# Fitting a minibinder to proteasome subunit beta type-2

A tyrosine on a loop, offering a ring to lean on and a hydroxyl for hydrogen bonds, marks this site on human proteasome subunit beta type-2. We compare variants of a 94-residue helical minibinder against it. All structures and outcomes here are computed, and none is measured.

Target sequence: MEYLIGIQGPDYVLVASDRVAASNIVQMKDDHDKMFKMSEKILLLCVGEAGDTVQFAEYIQKNVQLYKMRNGYELSPTAAANFTRRNLADCLRSRTPYHVNLLLAGYDEHEGPALYYMDYLAALAKAPFAAHGYGAFLTLSILDRYYTPTISRERAVELLRKCLEELQKRFILNLPTFSVRIIDKNGIHDLDNISFPKQGS

Starting binder: GLAEILRRLARVMPELSEMSRREADRILVMLADEAIEEGDYRLAVQALQRVDYVDYLPEVIEVADAIPSPELAEQAEEIKERARRKIEEDRRRH

Predicted complex (target, then binder):
């Protein structure tokens, strides 16, 4: 079972995803984690039907990169989110619908940080925090209670860790490791993975 | 299993913000689909009865329509009728 979470701070966006590999989809290269770099300051987190996630995300990635090559500047997070929504919506009406759920996280020089939630019906919403997966209801209830718009990076990482701990404690998901990245005016930065012991004995 | 997920979700739903409730409703639809695949039609009905976000209601109708159980046919019809009514109410406001 896959899991995504994003937290928008005042000048950054913090994102995390599980690293559970689908055995027949993961290649010999680095794990195709659930985060796809769209541009220097935009990540697309994508979960859903096996095969659909990589195909859809790489299609969006290719077009975002082509836009930069053609125009000499990168799409904003808002423009990328709307482009992604249009493509998903068009695919729903086609013979090849993609069953995916997404978070798009980015930083724009003019708009600042942005986090977008999108479901498989192509319903797009900008949100201060969002999650996908069965465990999302537990972690969203924690975020609903403790999130503030001015949350510092350090407190956001602590809040994220608390969310993932409750996910493990509640036995809804057995996800031992999470990739963590932060996006700000300086780009996309890898943070230490958050890991949980698989066995206690 | 799926029943435990539904129980926990139902417990926290009253405390969720609108954005968080949207994801909870998506989980309910997903849970209903999986319950049908496992043959737990009662669990599917319980999940679908809780979906409120209007954008998911067309899928609620489709999933309820797929429930093959004659014993739950009346409940499935009630779910579909309630969903149609909410969709129509939303259209009048927009």
């Amino acid at each position: 079972m896959e899991y995504l979470i994003g937290i928008q701070g005042p000048d950054y966006v913090l994102v995390a995803s599980d690293r559970v590999a689908a055995s027949n989809i993961v290649q010999m290269k680095d794990d195709h984690d659930k985060m796809f770099k769209m541009s220097e300051k935009i990540l697309l987190l994508c979960v859903g039907e096996a095969g659909d996630t990589v195909q859809f995300a790489e299609y969006i990635q290719k077009n975002v990169q082509l836009y930069k090559m053609r125009n000499g500047y990168e799409l904003s997070p808002t423009a990328a989110a709307n482009f992604t929504r249009r493509n998903l919506a068009d695919c729903l009406r086609s013979r090849t619908p993609y069953h995916v759920n997404l978070l798009l996280a980015g930083y724009d020089e003019h708009e600042g940080p942005a986090l977008y939630y999108m479901d498989y019906l192509a319903a797009l919403a900008k949100a201060p925090f969002a999650a996908h997966g069965y465990g999302a209801f537990l972690t969203l209830s924690i975020l609903d209670r403790y999130y503030t718009p001015t949350i510092s990076r350090e407190r956001a990482v602590e809040l994220l860790r608390k969310c993932l701990e409750e996910l493990q404690k509640r036995f809804i998901l057995n996800l031992p490791t999470f990739s963590v990245r932060i996006i700000d005016k300086n780009g996309i930065h890898d943070l230490d993975n958050i890991s949980f012991p698989k066995q206690g004995s | 299993g799926l029943a435990e997920i539904l129980r926990r979700l139902a417990r926290v739903m009253p405390e969720l913000s609108e954005m968080s409730r949207r994801e909870a409703d998506r989980i309910l639809v997903m849970l209903a689909d999986e319950a049908i695949e496992e043959g737990d039609y009662r669990l599917a009905v319980q999940a679908l009865q809780r979906v409120d976000y209007v954008d998911y209601l067309p899928e609620v109708i489709e999933v309820a329509d797929a429930i093959p159980s004659p014993e739950l046919a009346e409940q499935a019809e009630e779910i579909k009728e309630r969903a149609r009514r909410k969709i129509e109410e939303d259209r009048r406001r927009h």

Each round swaps binder residues in the best design so far, initially the starting binder.

## Round 1: Arg8Trp

Arg8, in helix 1, touches target Phe137 and hydrogen-bonds to the backbone of target Arg170, close to that residue's positive charge. What does Arg8Trp do?

Predicted binding hardly moves, so Arg8 stays. Relief from charge repulsion may offset a lost hydrogen bond, but the tryptophan's placement is uncertain.

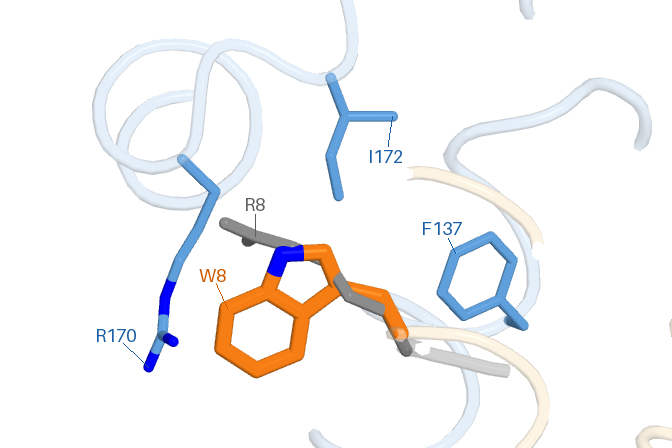
Arg8Trp with target Phe137, Arg170 and Ile172, showing the old side chain in gray, the new in orange and target residues in blue. Throughout, dashed lines are the polar contacts of just the one model drawn; the text follows the consensus of the predictions, so the two can differ.

## Round 2: Leu9Met, Glu15Gly

Also in helix 1, Leu9 rests on target Phe137, while Glu15 grazes target Asp144. How do Leu9Met and Glu15Gly fare together?

The pair is expected to hurt binding and is dropped. No reliable structure shows why, though flexible glycine could loosen the helix.

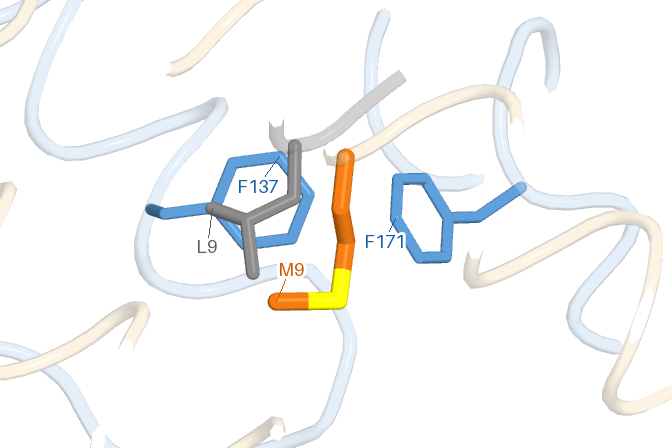
Leu9Met with target Phe137 and Phe171.

## Round 3: Leu16Trp, Met19Leu, Glu34Phe

Loop residue Leu16 touches target Ser141. In helix 2, Met19 meets target Tyr117 and Ala125, and Glu34 leans on and hydrogen-bonds to target Tyr134. What follows from Leu16Trp, Met19Leu and Glu34Phe?

Binding is predicted to stay about level, and none is kept. The new contacts are unclear, and the swaps could be individually neutral or cancel out.

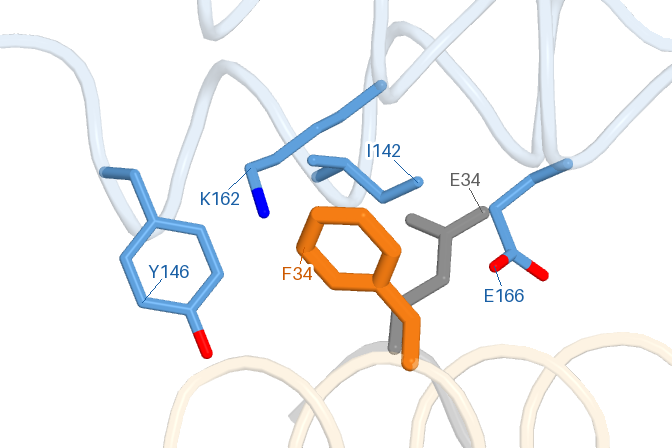
Glu34Phe, with the old binder overlaid on the new pose, and target Ile142, Tyr146, Lys162 and Glu166.

## Round 4: Arg26Ala, Leu31Ile, Glu34Asp

Along helix 2, Arg26 lies against target Tyr120, while Leu31 brushes target Tyr134 and Glu34 hydrogen-bonds to it. Do Arg26Ala, Leu31Ile and Glu34Asp suit this surface?

Together they are predicted to diminish binding, so the starting binder stands. Losing arginine's reach is one possible cause, but there is no dependable pose to check.

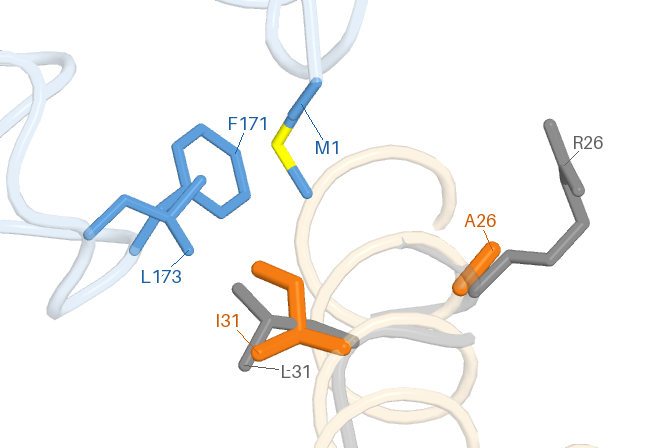
Leu31Ile and Arg26Ala, with the old binder overlaid on the new pose, and target Met1, Phe171 and Leu173.

## Round 5: Asp55Tyr

Asp55, in helix 4, only skims target Leu121 and Ala123. What happens when Asp55Tyr puts a ring there?

This swap is expected to hurt and is set aside. The model cannot place the variant securely, leaving the cause open.

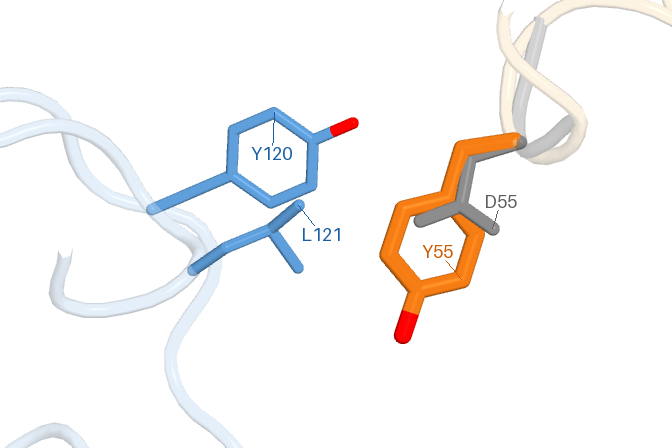
Asp55Tyr, with the old binder overlaid on the new pose, and target Tyr120 and Leu121.

## Round 6: Arg26Ala, Glu59Phe

Target Tyr120 touches the binder's Arg26 and hydrogen-bonds to Glu59 in binder helix 4. Where do Arg26Ala and Glu59Phe lead?

They are predicted to diminish binding, and neither is retained. Changing both partners may leave that target loop poorly supported, although the resulting geometry is uncertain.

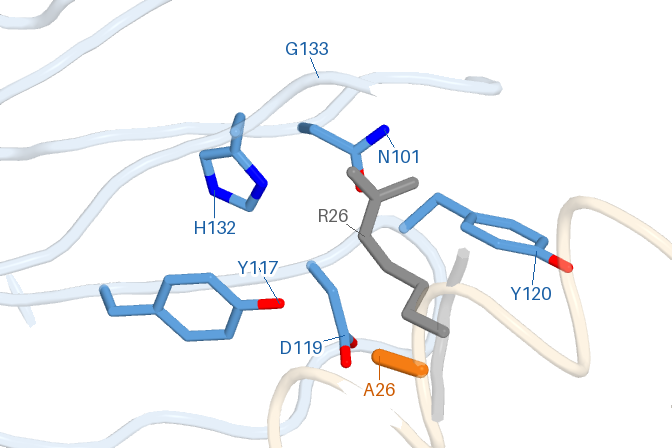
Arg26Ala with target Asn101, Tyr117, Asp119 and Tyr120.

## Round 7: Met19Arg, Glu23Met, Asp55Tyr

Glu23, in helix 2, hydrogen-bonds to the target's Tyr117, His132 and Gly133 backbone, and presses against its Tyr117, Ala136 and Leu140. Binder Met19 touches target Tyr117 and Ala125, and binder Asp55 skims target Leu121 and Ala123. What comes of Met19Arg, Glu23Met and Asp55Tyr?

The trio is predicted to boost binding greatly, giving a new best design so far. Met23 nestles against target Tyr117, Ala130 and Leu140, and Arg19 lies on target Ala127 and Pro128. Tyr55 hydrogen-bonds to the target backbone at Leu121 and Ala123.

Methionine plausibly suits this largely nonpolar patch because it avoids the cost of burying a charge. Still, no swap can take sole credit, and Asp55Tyr, unfavorable alone, may depend on its companions or simply be carried by them.

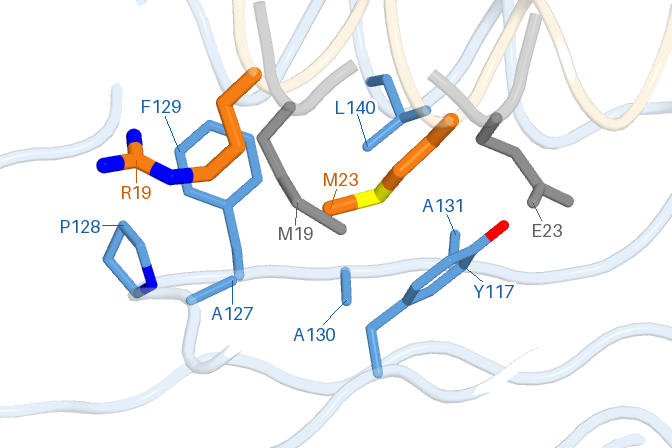
Glu23Met and Met19Arg with target Tyr117, Ala127, Pro128, Ala130 and Leu140.

## Round 8: Glu59Phe

Binder Glu59 now touches target Leu121 as well as hydrogen-bonding to target Tyr120. How does Glu59Phe fare alone?

It is expected to help and is carried forward. Phe59 gives up the hydrogen bond but stays against target Leu121, probably a better partner for a ring than for an acid. Binder Arg26 gains a hydrogen bond to target Asn101 and a salt bridge to target Asp119. This casts suspicion on Arg26Ala in round 6, though the surrounding sequence differs.

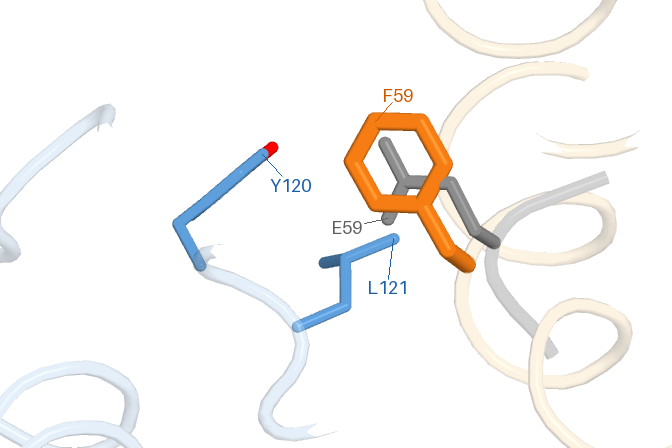
Glu59Phe with target Tyr120 and Leu121.

## Round 9: Leu9Met, Tyr55Arg

Binder Leu9 rests on target Phe137. Binder Tyr55 touches target Ala122 and Ala123, with hydrogen bonds now to the target backbone at Leu121 and Ala122. What do Leu9Met and Tyr55Arg bring?

A slight boost in binding is predicted, and both are kept. Met9 stays on target Phe137. Arg55 retains target Ala123 and the bond to Ala122, despite the like charge of target Arg85 nearby. Binder Tyr56 gains a hydrogen bond to target Tyr117, which may contribute, but the swaps' effects cannot be separated.

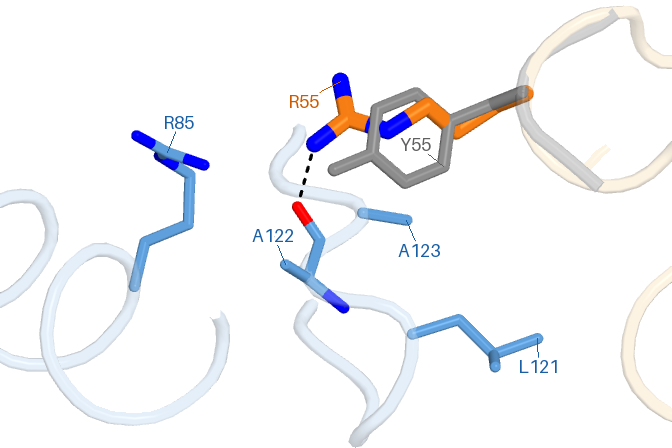
Tyr55Arg with target Arg85, Leu121, Ala122 and Ala123.

## Round 10: Glu34Asp

Binder Glu34 hydrogen-bonds to target Tyr134. Does shortening it with Glu34Asp matter?

Little change in binding is expected, so Glu34 remains. Aspartate makes the same bond, suggesting that either acid can reach. Elsewhere, binder Arg26 loses target Tyr120 and binder Arg55 loses target Ala122 and Ala123, at no evident cost.

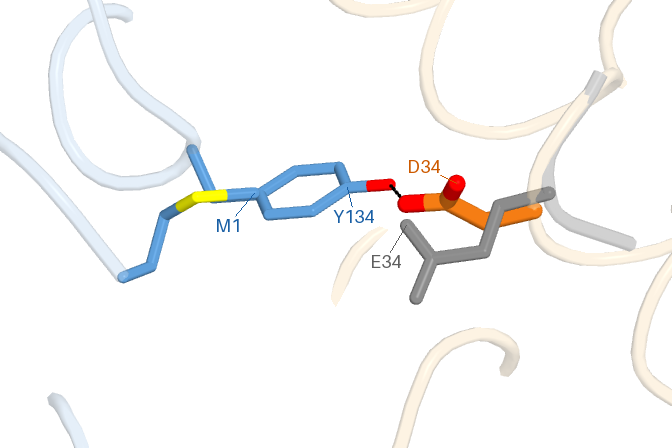
Glu34Asp with target Met1 and Tyr134.

## Round 11: Ser17Lys, Ser20Tyr, Arg55Glu

Ser17 in the binder's loop and Ser20 in helix 2 both hydrogen-bond to target Asp144, and Ser20 touches target Leu140. Arg55 meets target Ala122 and Ala123. What is the effect of Ser17Lys, Ser20Tyr and Arg55Glu?

The set is predicted to diminish binding sharply and is discarded. No trustworthy pose emerges, but bulky replacements may not fit where the serines approach the target's acid.

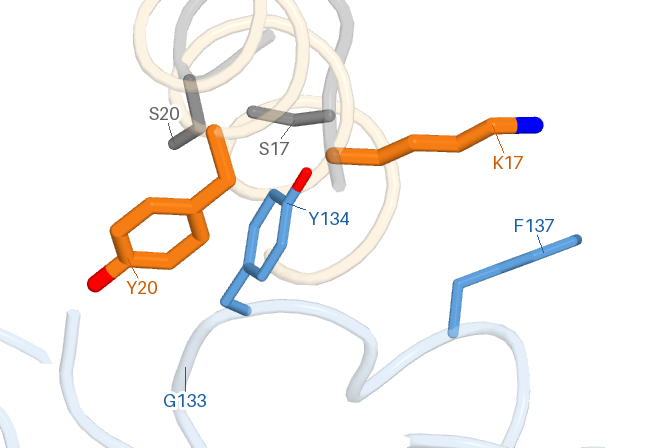
Ser20Tyr and Ser17Lys, with the old binder overlaid on the new pose, and target Gly133, Tyr134 and Phe137.

## Round 12: Leu16Tyr, Ile27Val, Met30Pro

Binder Leu16 contacts target Leu140 and Ser141. In helix 2, Ile27 sits against target Tyr134, Ala136 and Phe137, and Met30 against the same tyrosine. How are Leu16Tyr, Ile27Val and Met30Pro received?

They are expected to hurt badly, and none survives. Proline may disrupt the helix and valine may leave a gap, though without a settled structure these remain guesses.

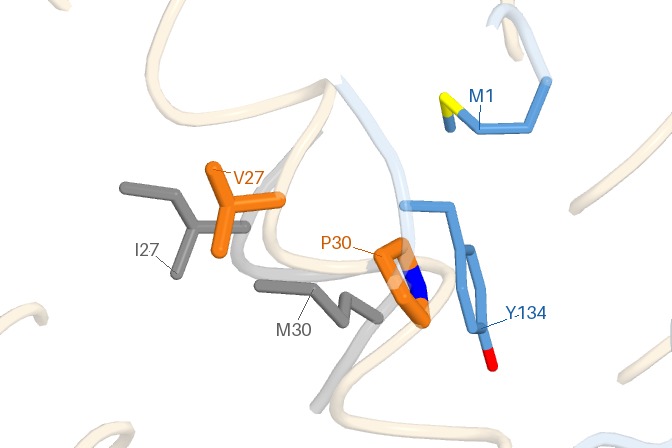
Met30Pro and Ile27Val, with the old binder overlaid on the new pose, and target Met1 and Tyr134.

## Round 13: Ser17Arg, Arg55Leu, Phe59Met

The binder's Ser17 bonds to target Asp144, its Arg55 meets target Ala122 and Ala123, and its Phe59 covers target Leu121. What about Ser17Arg, Arg55Leu and Phe59Met?

Predicted binding diminishes steeply, leaving the best design so far unchanged. The new contacts are unresolved. As in round 11, losing serine's hydrogen bond may matter, but so might losing the ring at 59.

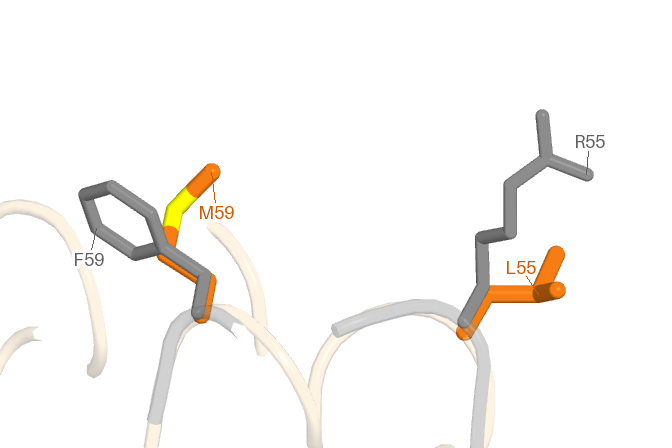
Arg55Leu and Phe59Met, with the old binder overlaid on the new pose.

## Round 14: Arg19Pro, Glu34Asp, Arg55Gly

The binder's Arg19 lies on target Ala127 and Pro128, its Glu34 bonds to target Tyr134, and its Arg55 engages target Ala122 and Ala123. What do Arg19Pro, Glu34Asp and Arg55Gly change?

Binding is expected to hold roughly steady, and the swaps are not adopted. Pro19 and Gly55 make no lasting target contact, while Asp34 keeps its bond. Binder Tyr56 loses its bond to target Tyr117 and its packing against target Asp119, but Phe59 gains target Leu92. Both arginines therefore seem dispensable, and proline may be tolerated because it sits near the start of its helix.

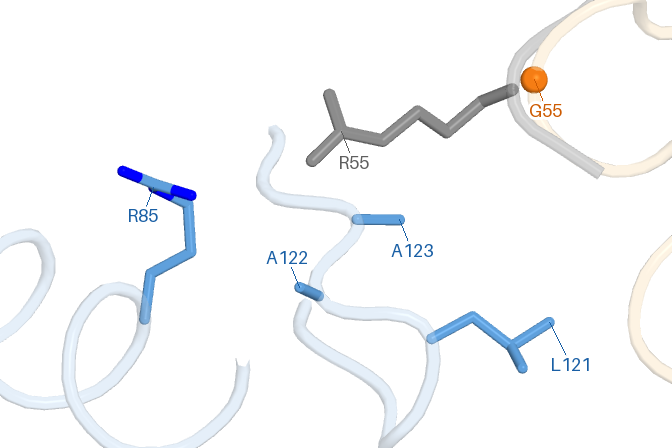
Arg55Gly with target Arg85, Leu121, Ala122 and Ala123.

## What this target wants

The best design overall comes from round 9. It carries Leu9Met, Met19Arg, Glu23Met, Asp55Arg and Glu59Phe, and is predicted to bind far better than the start.

Final binder: GLAEILRRMARVMPELSERSRRMADRILVMLADEAIEEGDYRLAVQALQRVDYVRYLPFVIEVADAIPSPELAEQAEEIKERARRKIEEDRRRH

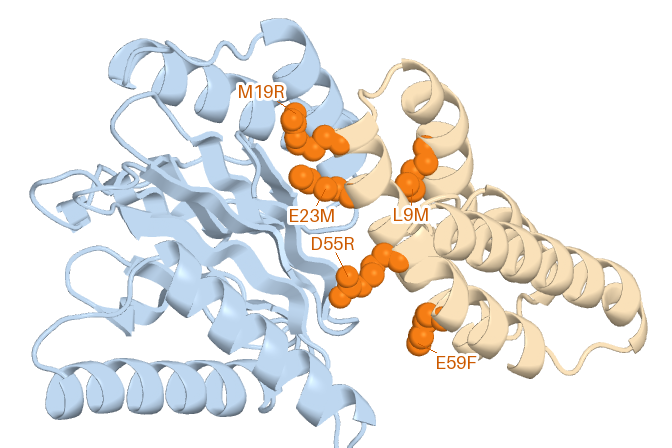
The final complex, with the target pale blue, the binder pale orange and side chains that differ from the start as orange spheres.

The predictions favor a nonpolar center, with binder Met23 against target Tyr117, Ala130 and Leu140, and binder Ile5, Met9, Val12, Ile27 and Met30 around target Tyr134 and Phe137. They also prefer phenylalanine to glutamate at binder position 59, beside target Leu121, the only gain traced to a single swap.

Around that center, the favored designs keep polar partners: small Ser17 and Ser20 for target Asp144, and Arg26 and Tyr56 for target Asp119. Binder position 19 appears tolerant, 34 accepts either acid, and 55 seems to depend on context.

The predictions disfavor bulky replacements for those serines, alanine at binder position 26, glycine at 15 and proline at 30, although each warning rests on swaps made in combination.